# Reading a minibinder interface, edit by edit

An arginine stands out on one helix of the target, with a phenylalanine and a histidine for neighbors. The target is a Death-on-curing family protein from an unclassified Phyllobacterium, possibly just one domain of it, and its partner here is a 77-residue minibinder. Every structure and binding verdict below comes from modeling the interface, not from measurement.

Target sequence: MPNEPRWLPLEAVLEINEAHVADSGEYHALLSQAKLEGALMRPQNIYHYNDEYNVVTLSVTLMFAIAEAHAFEQGNKRTGFTSGLAFLSDNGFNYVGPDTVEFATHFKQVVEGQKPYDWFQAKFVEFVVPVED

Starting binder: MIRVYVALARMVARRLERIERRRPLSPEEREALDAARQFLDAVEAGDRERVRENPKAVLRAAQFVIFGPGGARRIDD

Predicted complex (target, then binder):
Amino acid sequence: MPNEPRWLPLEAVLEINEAHVADSGEYHALLSQAKLEGALMRPQNIYHYNDEYNVVTLSVTLMFAIAEAHAFEQGNKRTGFTSGLAFLSDNGFNYVGPDTVEFATHFKQVVEGQKPYDWFQAKFVEFVVPVED
Amino acid sequence: MIRVYVALARMVARRLERIERRRPLSPEEREALDAARQFLDAVEAGDRERVRENPKAVLRAAQFVIFGPGGARRIDD
């Protein structure tokens, strides 16, 4: 059985959102803590109850859960994507694919219903590798 | 909380070091790498004062690496 991943704390996601919206001159506001808490639990729930142990799959689950929860007034997609990458790095994985900006755009397209979720996940998995010591 | 900043700083450093093996970094890329390295050095040294000093720089470096200069707006809500 694999070791349980390190889950992102709520306050880290709040700080990520604050940084994103400050950089763009947007407004940092948490509209619903309950929605954010629910989003953060999604990967934990599929780990514990659906036996999903793949950290990359859990990261993608986290990204979309945050982006789609709409817990923040602004910056939900950016916060979700950055949070997923933080989760990967914290759990010993490294993104080695092309420019991350392109994948952030792909992520946006899936959240907006323009591209399939499974398409994004399959491409993302190809470019994530364990960090070597 | 420090754990997440460490995770982001490592992501920044790993990515920019990989890029640097192929080409020289731009000044903005160098600044981001330096910010990430300085934060990680402070954590390794146990220097709590330096760690508290620049968590914002790590977040800015992460935003730059992920979204590029001014690129965060391309991902609207």
């Amino acid at each position: 059985m694999p070791n349980e991943p390190r889950w992102l704390p709520l306050e880290a996601v709040l700080e990520i959102n604050e940084a994103h919206v400050a950089d763009s001159g947007e407004y940092h506001a948490l509209l619903s803590q309950a929605k954010l808490e629910g989003a953060l639990m999604r990967p934990q729930n599929i780990y514990h109850y659906n036996d999903e142990y793949n950290v990359v799959t859990l990261s993608v689950t986290l990204m979309f859960a945050i982006a789609e929860a709409h817990a923040f007034e602004q910056g939900n997609k950016r916060t979700g994507f950055t949070s997923g990458l933080a989760f990967l790095s914290d759990n010993g994985f490294n993104y080695v694919g092309p420019d991350t900006v392109e994948f952030a755009t792909h992520f946006k397209q899936v959240v907006e219903g323009q591209k399939p979720y499974d398409w994004f996940q399959a491409k993302f998995v190809e470019f994530v590798v364990p960090v070597e010591d | 909380m420090i754990r997440v900043y460490v995770a982001l700083a490592r992501m920044v450093a790993r990515r920019l070091e990989r890029i640097e093996r192929r080409r020289p970094l731009s000044p903005e890329e160098r600044e981001a790498l330096d910010a990430a390295r300085q934060f990680l050095d402070a954590v390794e040294a146990g220097d709590r004062e330096r760690v508290r000093e620049n968590p914002k720089a790590v977040l800015r470096a992460a935003q730059f690496v992920i979204f590029g200069p001014g690129g965060a707006r391309r991902i609207d809500d």

Each design edits the working design, the best binder so far, and is compared with it.

## Design 1: p.Phe67Leu

Binder Phe67, in helix 3, rests against target His20, Arg78, Phe81 and Ala104. What happens with leucine there?

Prediction: Computed binding goes down, and the edit is dropped. Leucine reaches His20 and Arg78 but loses Phe81 and Ala104. Although hydrophobic, it probably lacks the breadth to span this pocket.

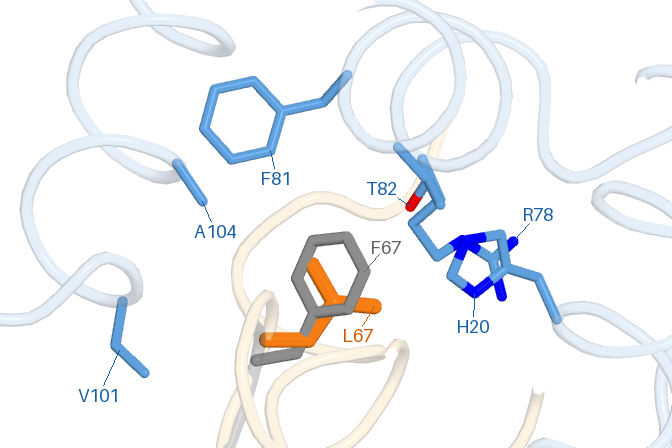
The p.Phe67Leu edit near target His20, Arg78, Phe81 and Ala104, with the old side chain gray, the new one orange and target residues blue. Dashes in these pictures mark polar contacts in a single prediction; the description keeps to bonds found in a majority of the models.

## Design 2: p.Arg15Lys and p.Phe67Met

Binder Arg15, in helix 1, touches target Tyr95 and hydrogen-bonds to the backbone of Gly97 and Pro98. How do lysine here and methionine in the Phe67 pocket fare?

Prediction: The calculation disfavors the pair, so neither stays. Lys15 trades arginine's contacts for a hydrogen bond to target Thr100, while Met67, like leucine, misses Phe81 and Ala104. Either loss could be responsible.

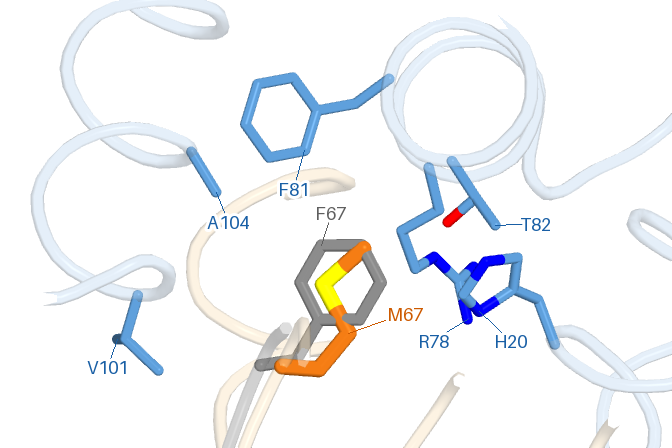
The p.Phe67Met edit near target His20, Arg78, Phe81 and Ala104.

## Design 3: p.Arg15Trp and p.Ile66Ser

Binder Ile66, in helix 3, nestles against target Phe81, Thr82, Leu85 and Thr100, with a backbone hydrogen bond to Val101. What if it becomes serine while the loop-binding Arg15 becomes tryptophan?

Prediction: Predicted affinity is lower, and both edits are discarded. Trp15 lies along target Tyr95, Val96 and Gly97, keeping the Gly97 bond but losing that to Pro98. Ser66 retains only Phe81. Uncovering a largely nonpolar patch is a plausible cost, though neither edit is isolated.

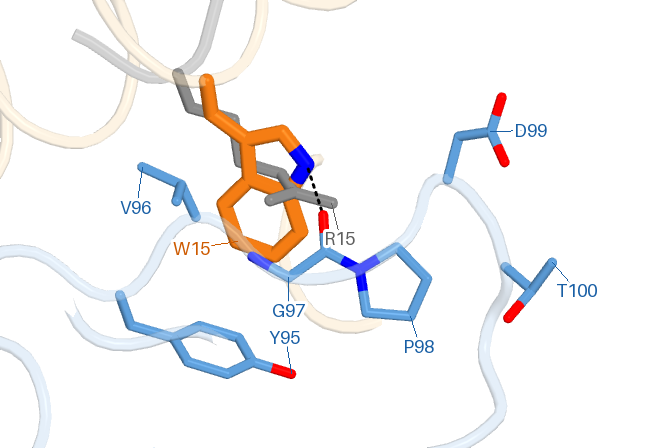
The p.Arg15Trp edit beside the target stretch from Tyr95 to Thr100.

## Design 4: p.Ala72Phe

Binder Ala72, in helix 4, only grazes target Arg78. What does an aromatic ring do here?

Prediction: The edit is predicted to be tolerated, without a clear gain, and is not kept. Phe72 leans on target Asp23 and Arg78. These charged neighbors may offer little reward for hydrophobic bulk.

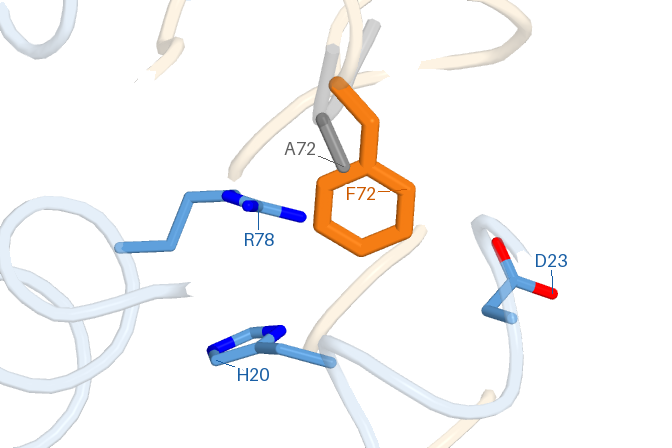
The p.Ala72Phe edit near target His20, Asp23 and Arg78.

## Design 5: p.Arg3Gln and p.Arg14Met

In helix 1, binder Arg3 forms a salt bridge with target Asp90 and hydrogen-bonds to the Trp7 backbone, but also presses against the like-charged Arg6. Binder Arg14 touches target Val131. What follows when both charges go?

Prediction: Computed binding holds about level, and the working design stands. Gln3 touches only Arg6, while Met14 shifts to target Asn94 and Val129. Relief from repulsion may offset the lost salt bridge.

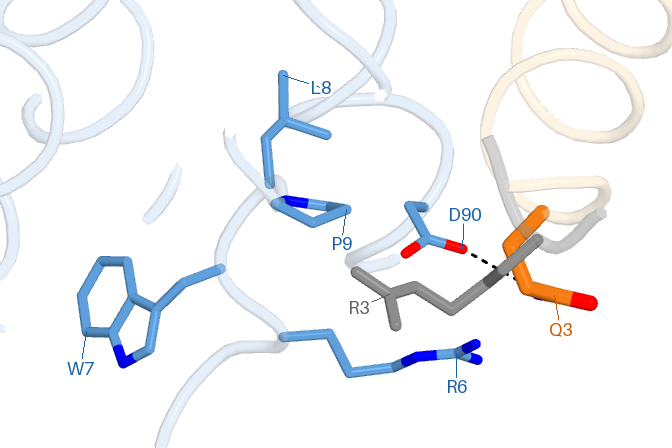
The p.Arg3Gln edit near target Arg6, Trp7 and Asp90.

## Design 6: p.Ala7Thr and p.Gly68Met

Binder Ala7, in helix 1, sits against target Ser89 and Asp90, its backbone hydrogen-bonded to Ser89. Binder Gly68, in a loop, skims target Val101. What comes of enlarging both?

Prediction: Predicted affinity is far lower, and the pair is rejected. Thr7 keeps both neighbors but swaps the Ser89 bond for one to Asp90, and Met68 still hardly meets Val101. The contacts do not explain so large a drop. Threonine might crowd a close fit, or the loop might need glycine's flexibility.

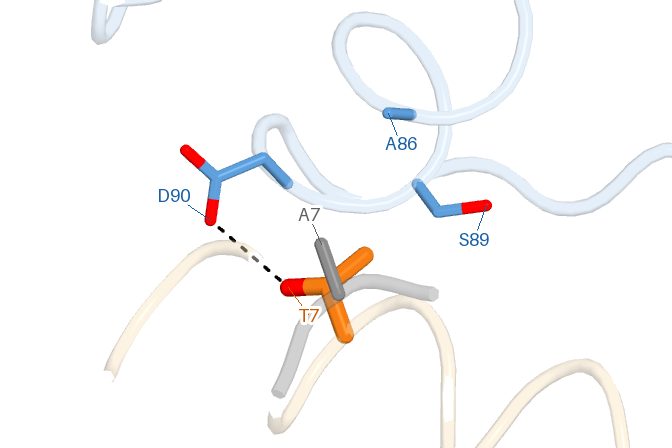
The p.Ala7Thr edit near target Ala86, Ser89 and Asp90.

## Design 7: p.Gln63Trp

Binder Gln63, in helix 3, lies against target His20 and Asp23, hydrogen-bonding to His20 and the Ala19 backbone. How does tryptophan compare?

Prediction: It is expected to reduce affinity and is set aside. The ring still touches His20 and Asp23, but the hydrogen bonds vanish, suggesting that this spot values a polar partner over extra surface.

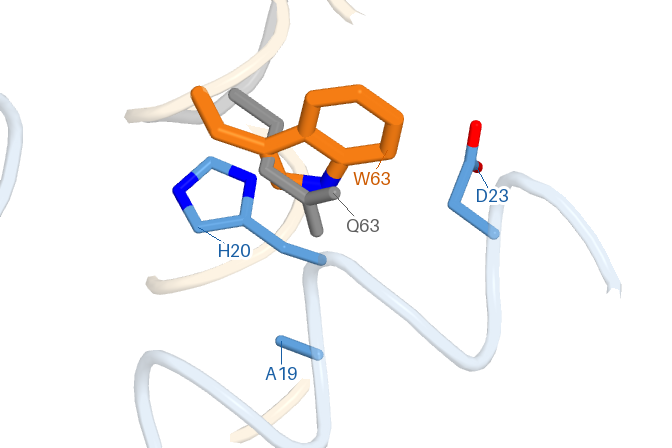
The p.Gln63Trp edit near target Ala19, His20 and Asp23.

## Design 8: p.Arg18Gln

Binder Arg18, in helix 1, rests on target Val96. What does a shorter, neutral side chain bring?

Prediction: Computed binding goes up, and this becomes the working design. Gln18 hydrogen-bonds to the Val96 backbone, and binder Met11 now meets target Leu85. An amide plausibly suits the exposed loop backbone, though this bond comes and goes in later models.

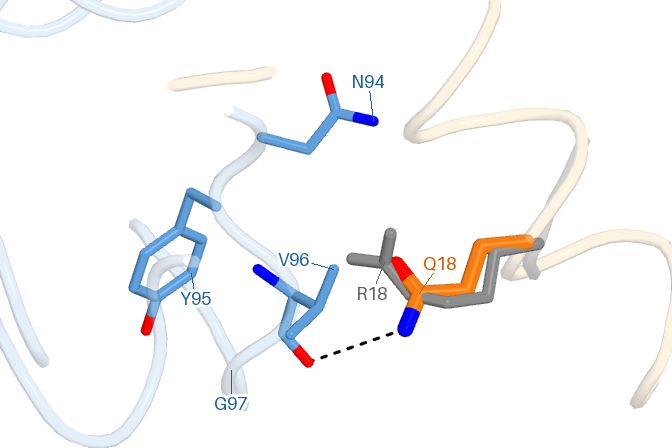
The p.Arg18Gln edit near target Asn94, Tyr95, Val96 and Gly97.

## Design 9: p.Arg3His and p.Val4Ala

Binder Arg3 lies between target Arg6 and Asp90, and neighboring Val4 covers target Pro9 and Ala12. What is the effect of shortening both?

Prediction: The pair is predicted to be damaging and is not adopted. His3 touches Arg6 and Asp90 and hydrogen-bonds to Arg6, but the salt bridge is gone. Ala4 only brushes target Leu8 and Ala12. Lost nonpolar packing may matter, though this design cannot separate the edits.

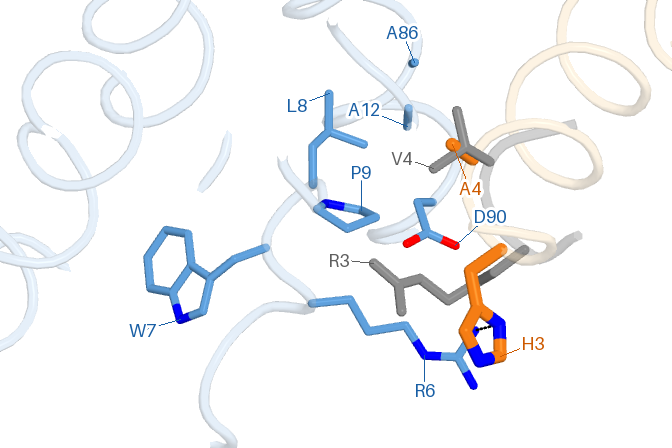
The p.Arg3His and p.Val4Ala edits near target Arg6, Pro9, Ala12 and Asp90.

## Design 10: p.Arg3Glu

Binder Arg3 still has target Asp90 on one side and Arg6 on the other. What does reversing its charge do?

Prediction: Predicted affinity is essentially unchanged, so arginine stays. Glu3 touches Arg6 without forming a salt bridge and loses Asp90. Either charge probably suits one neighbor and repels the other.

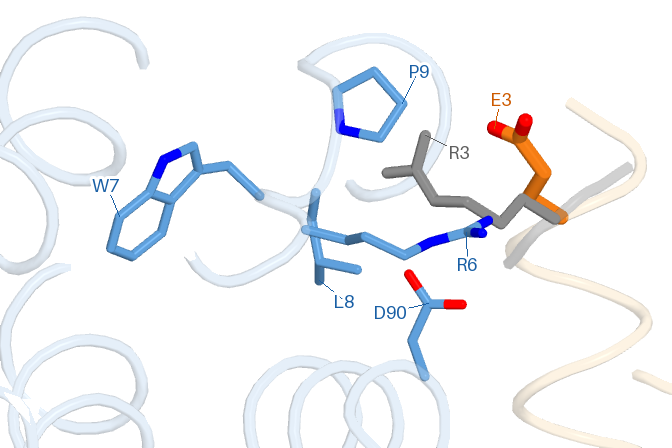
The p.Arg3Glu edit near target Arg6, Trp7 and Asp90.

## Design 11: p.Pro55Arg and p.Ile75Phe

Binder Pro55, in helix 3, has no lasting target contact. Binder Ile75, in helix 4, meets target Lys77, Arg78, Ala104 and Lys108, with its backbone hydrogen-bonded to Arg78. How do arginine and phenylalanine fare in their places?

Prediction: The calculation favors the pair, and both join the working design. Arg55 just reaches target Glu15. Phe75 keeps Arg78, Ala104 and Lys108, losing Lys77 and the hydrogen bond. A ring may fit well against long basic side chains, and Arg55 may add charge attraction, but their shares are unknown.

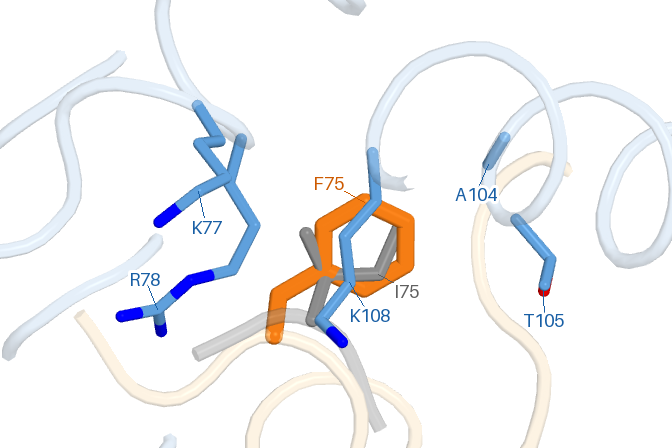
The p.Ile75Phe edit near target Lys77, Arg78, Ala104 and Lys108.

## Design 12: p.Arg3His

Binder Arg3 retains its salt bridge to target Asp90 and its closeness to Arg6. What does histidine do with binder Val4 left in place?

Prediction: Predicted affinity is higher, and the edit carries forward. His3 touches both residues and hydrogen-bonds to Asp90. Being mostly neutral, it likely avoids repelling Arg6 while holding the partner that glutamine and glutamate lose. This casts suspicion on p.Val4Ala in design 9, although the background has since changed.

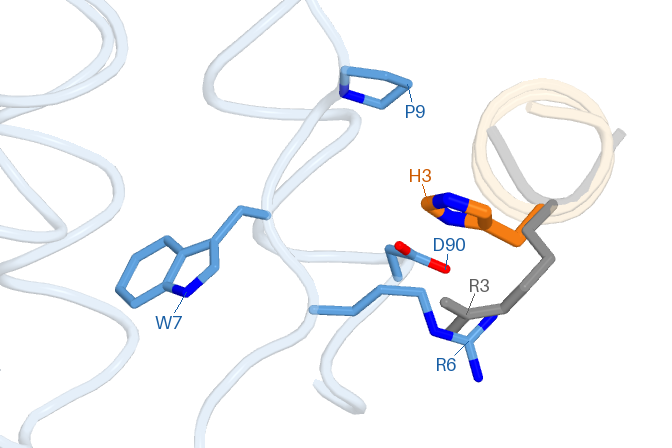
The p.Arg3His edit near target Arg6, Trp7, Pro9 and Asp90.

## Design 13: p.Gly71Ala

Binder Gly71, in helix 4, makes no consistent contact with the target. Does a methyl group matter?

Prediction: Computed binding hardly moves, and glycine remains. Ala71 also stays clear of the target, and any help alanine gives the helix does not show.

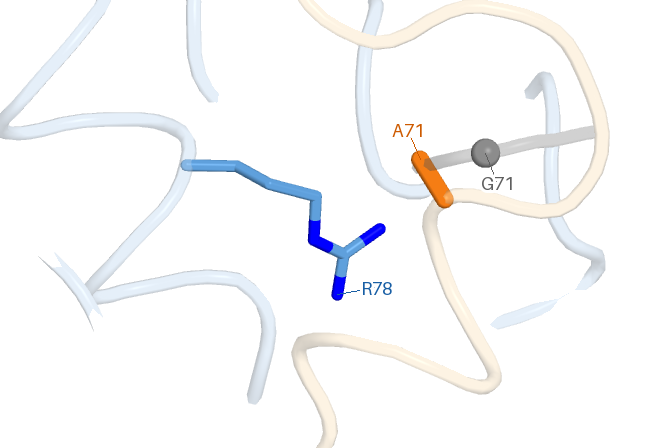
The p.Gly71Ala edit with target Arg78.

## Design 14: p.Lys56Arg

Binder Lys56, in helix 3, likewise has no regular target partner. What changes with arginine?

Prediction: The calculation is indifferent, and the edit is left behind. Arg56 reaches target Ala19, but this peripheral touch brings no charge pairing and apparently adds little.

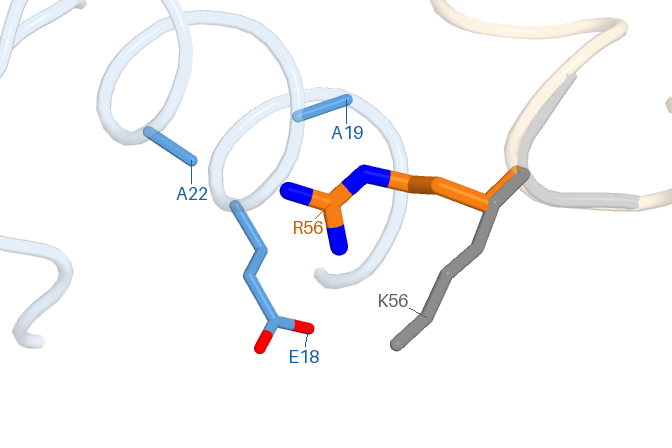
The p.Lys56Arg edit near target Glu18, Ala19 and Ala22.

## Design 15: p.His3Gln

Binder His3 touches target Arg6 and hydrogen-bonds to Asp90. How does glutamine, also polar and neutral, compare?

Prediction: The edit is expected to reduce affinity, so histidine stays. Gln3 hydrogen-bonds to Arg6 but loses Asp90. Neutrality alone seems insufficient without contact on both sides.

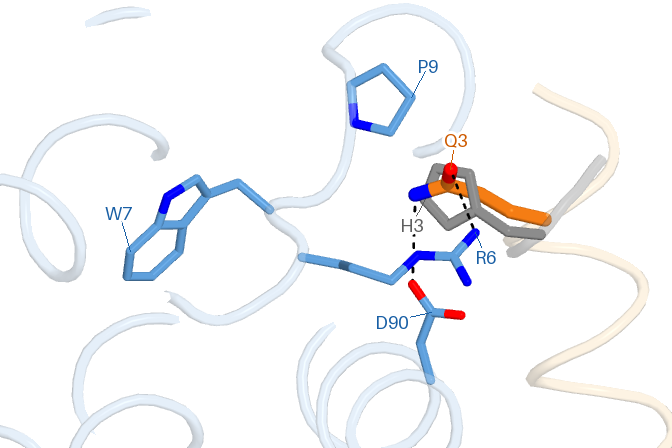
The p.His3Gln edit near target Arg6, Trp7, Pro9 and Asp90.

## Design 16: p.Gln63Ser and p.Ala72Gly

Binder Gln63 now hydrogen-bonds to target His20 and Asp23, while binder Ala72 lightly brushes Asp23 and Arg78. What happens when both shrink?

Prediction: The pair is predicted to be tolerated but offers no gain and is not kept. Ser63 loses Asp23 yet preserves a hydrogen bond to His20, and Gly72 still grazes Arg78. Given tryptophan's result, that His20 bond may matter more than size at position 63.

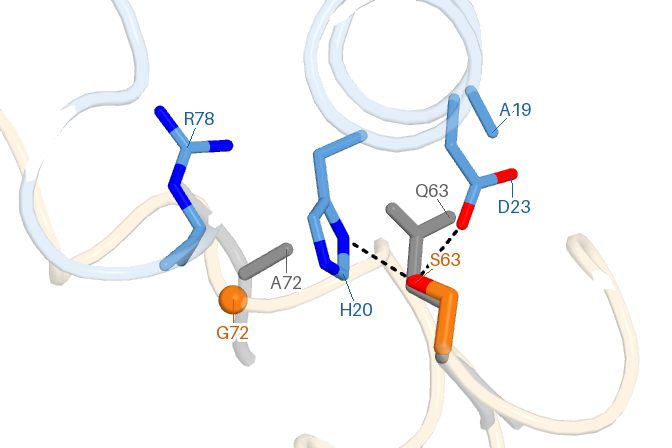
The p.Gln63Ser and p.Ala72Gly edits near target Ala19, His20, Asp23 and Arg78.

## What this target wants from a binder

The best overall is design 12, carrying p.Arg3His, p.Arg18Gln, p.Pro55Arg and p.Ile75Phe. Its predicted affinity is far higher than the starting binder's, and its interface is modeled with confidence.

Final binder: MIHVYVALARMVARRLEQIERRRPLSPEEREALDAARQFLDAVEAGDRERVRENRKAVLRAAQFVIFGPGGARRFDD

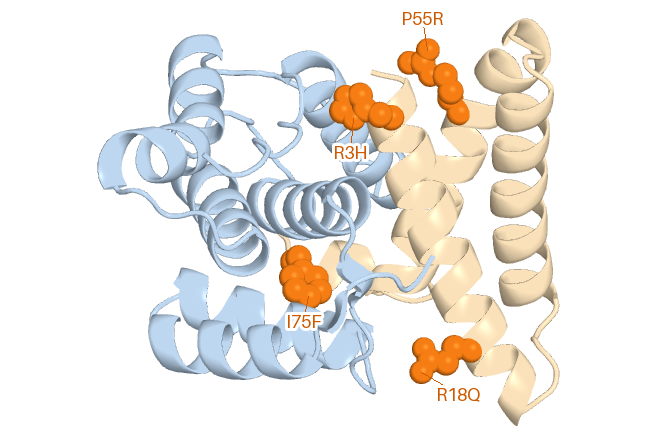
The final complex, with the target pale blue, the binder pale orange and side chains that differ from the start as orange spheres.

At the center, the predictions favor large nonpolar side chains. Binder Phe67 spans target His20, Arg78, Phe81 and Ala104, and binder Ile66 covers Phe81, Thr82, Leu85 and Thr100. Binder Phe75 lies against target Arg78, Ala104 and Lys108, though it is favored only in company with Arg55, which forms a salt bridge with target Glu15 in the final model.

Around this center, they favor well-matched polar groups: histidine at binder position 3 between target Arg6 and Asp90, glutamine at 18 near the Val96 loop, and a hydrogen-bonding residue at 63 for His20. Binder Arg15, bonded to the target's Gly97 and Pro98 backbone, also looks worth keeping.

They disfavor leucine at binder position 67, tryptophan at 63 and glutamine in place of His3. Paired edits warn against shrinking binder Val4 or Ile66 and, most strongly, against enlarging Ala7 and Gly68 together. The larger side chains tried at binder positions 56, 71 and 72 bring no clear predicted benefit.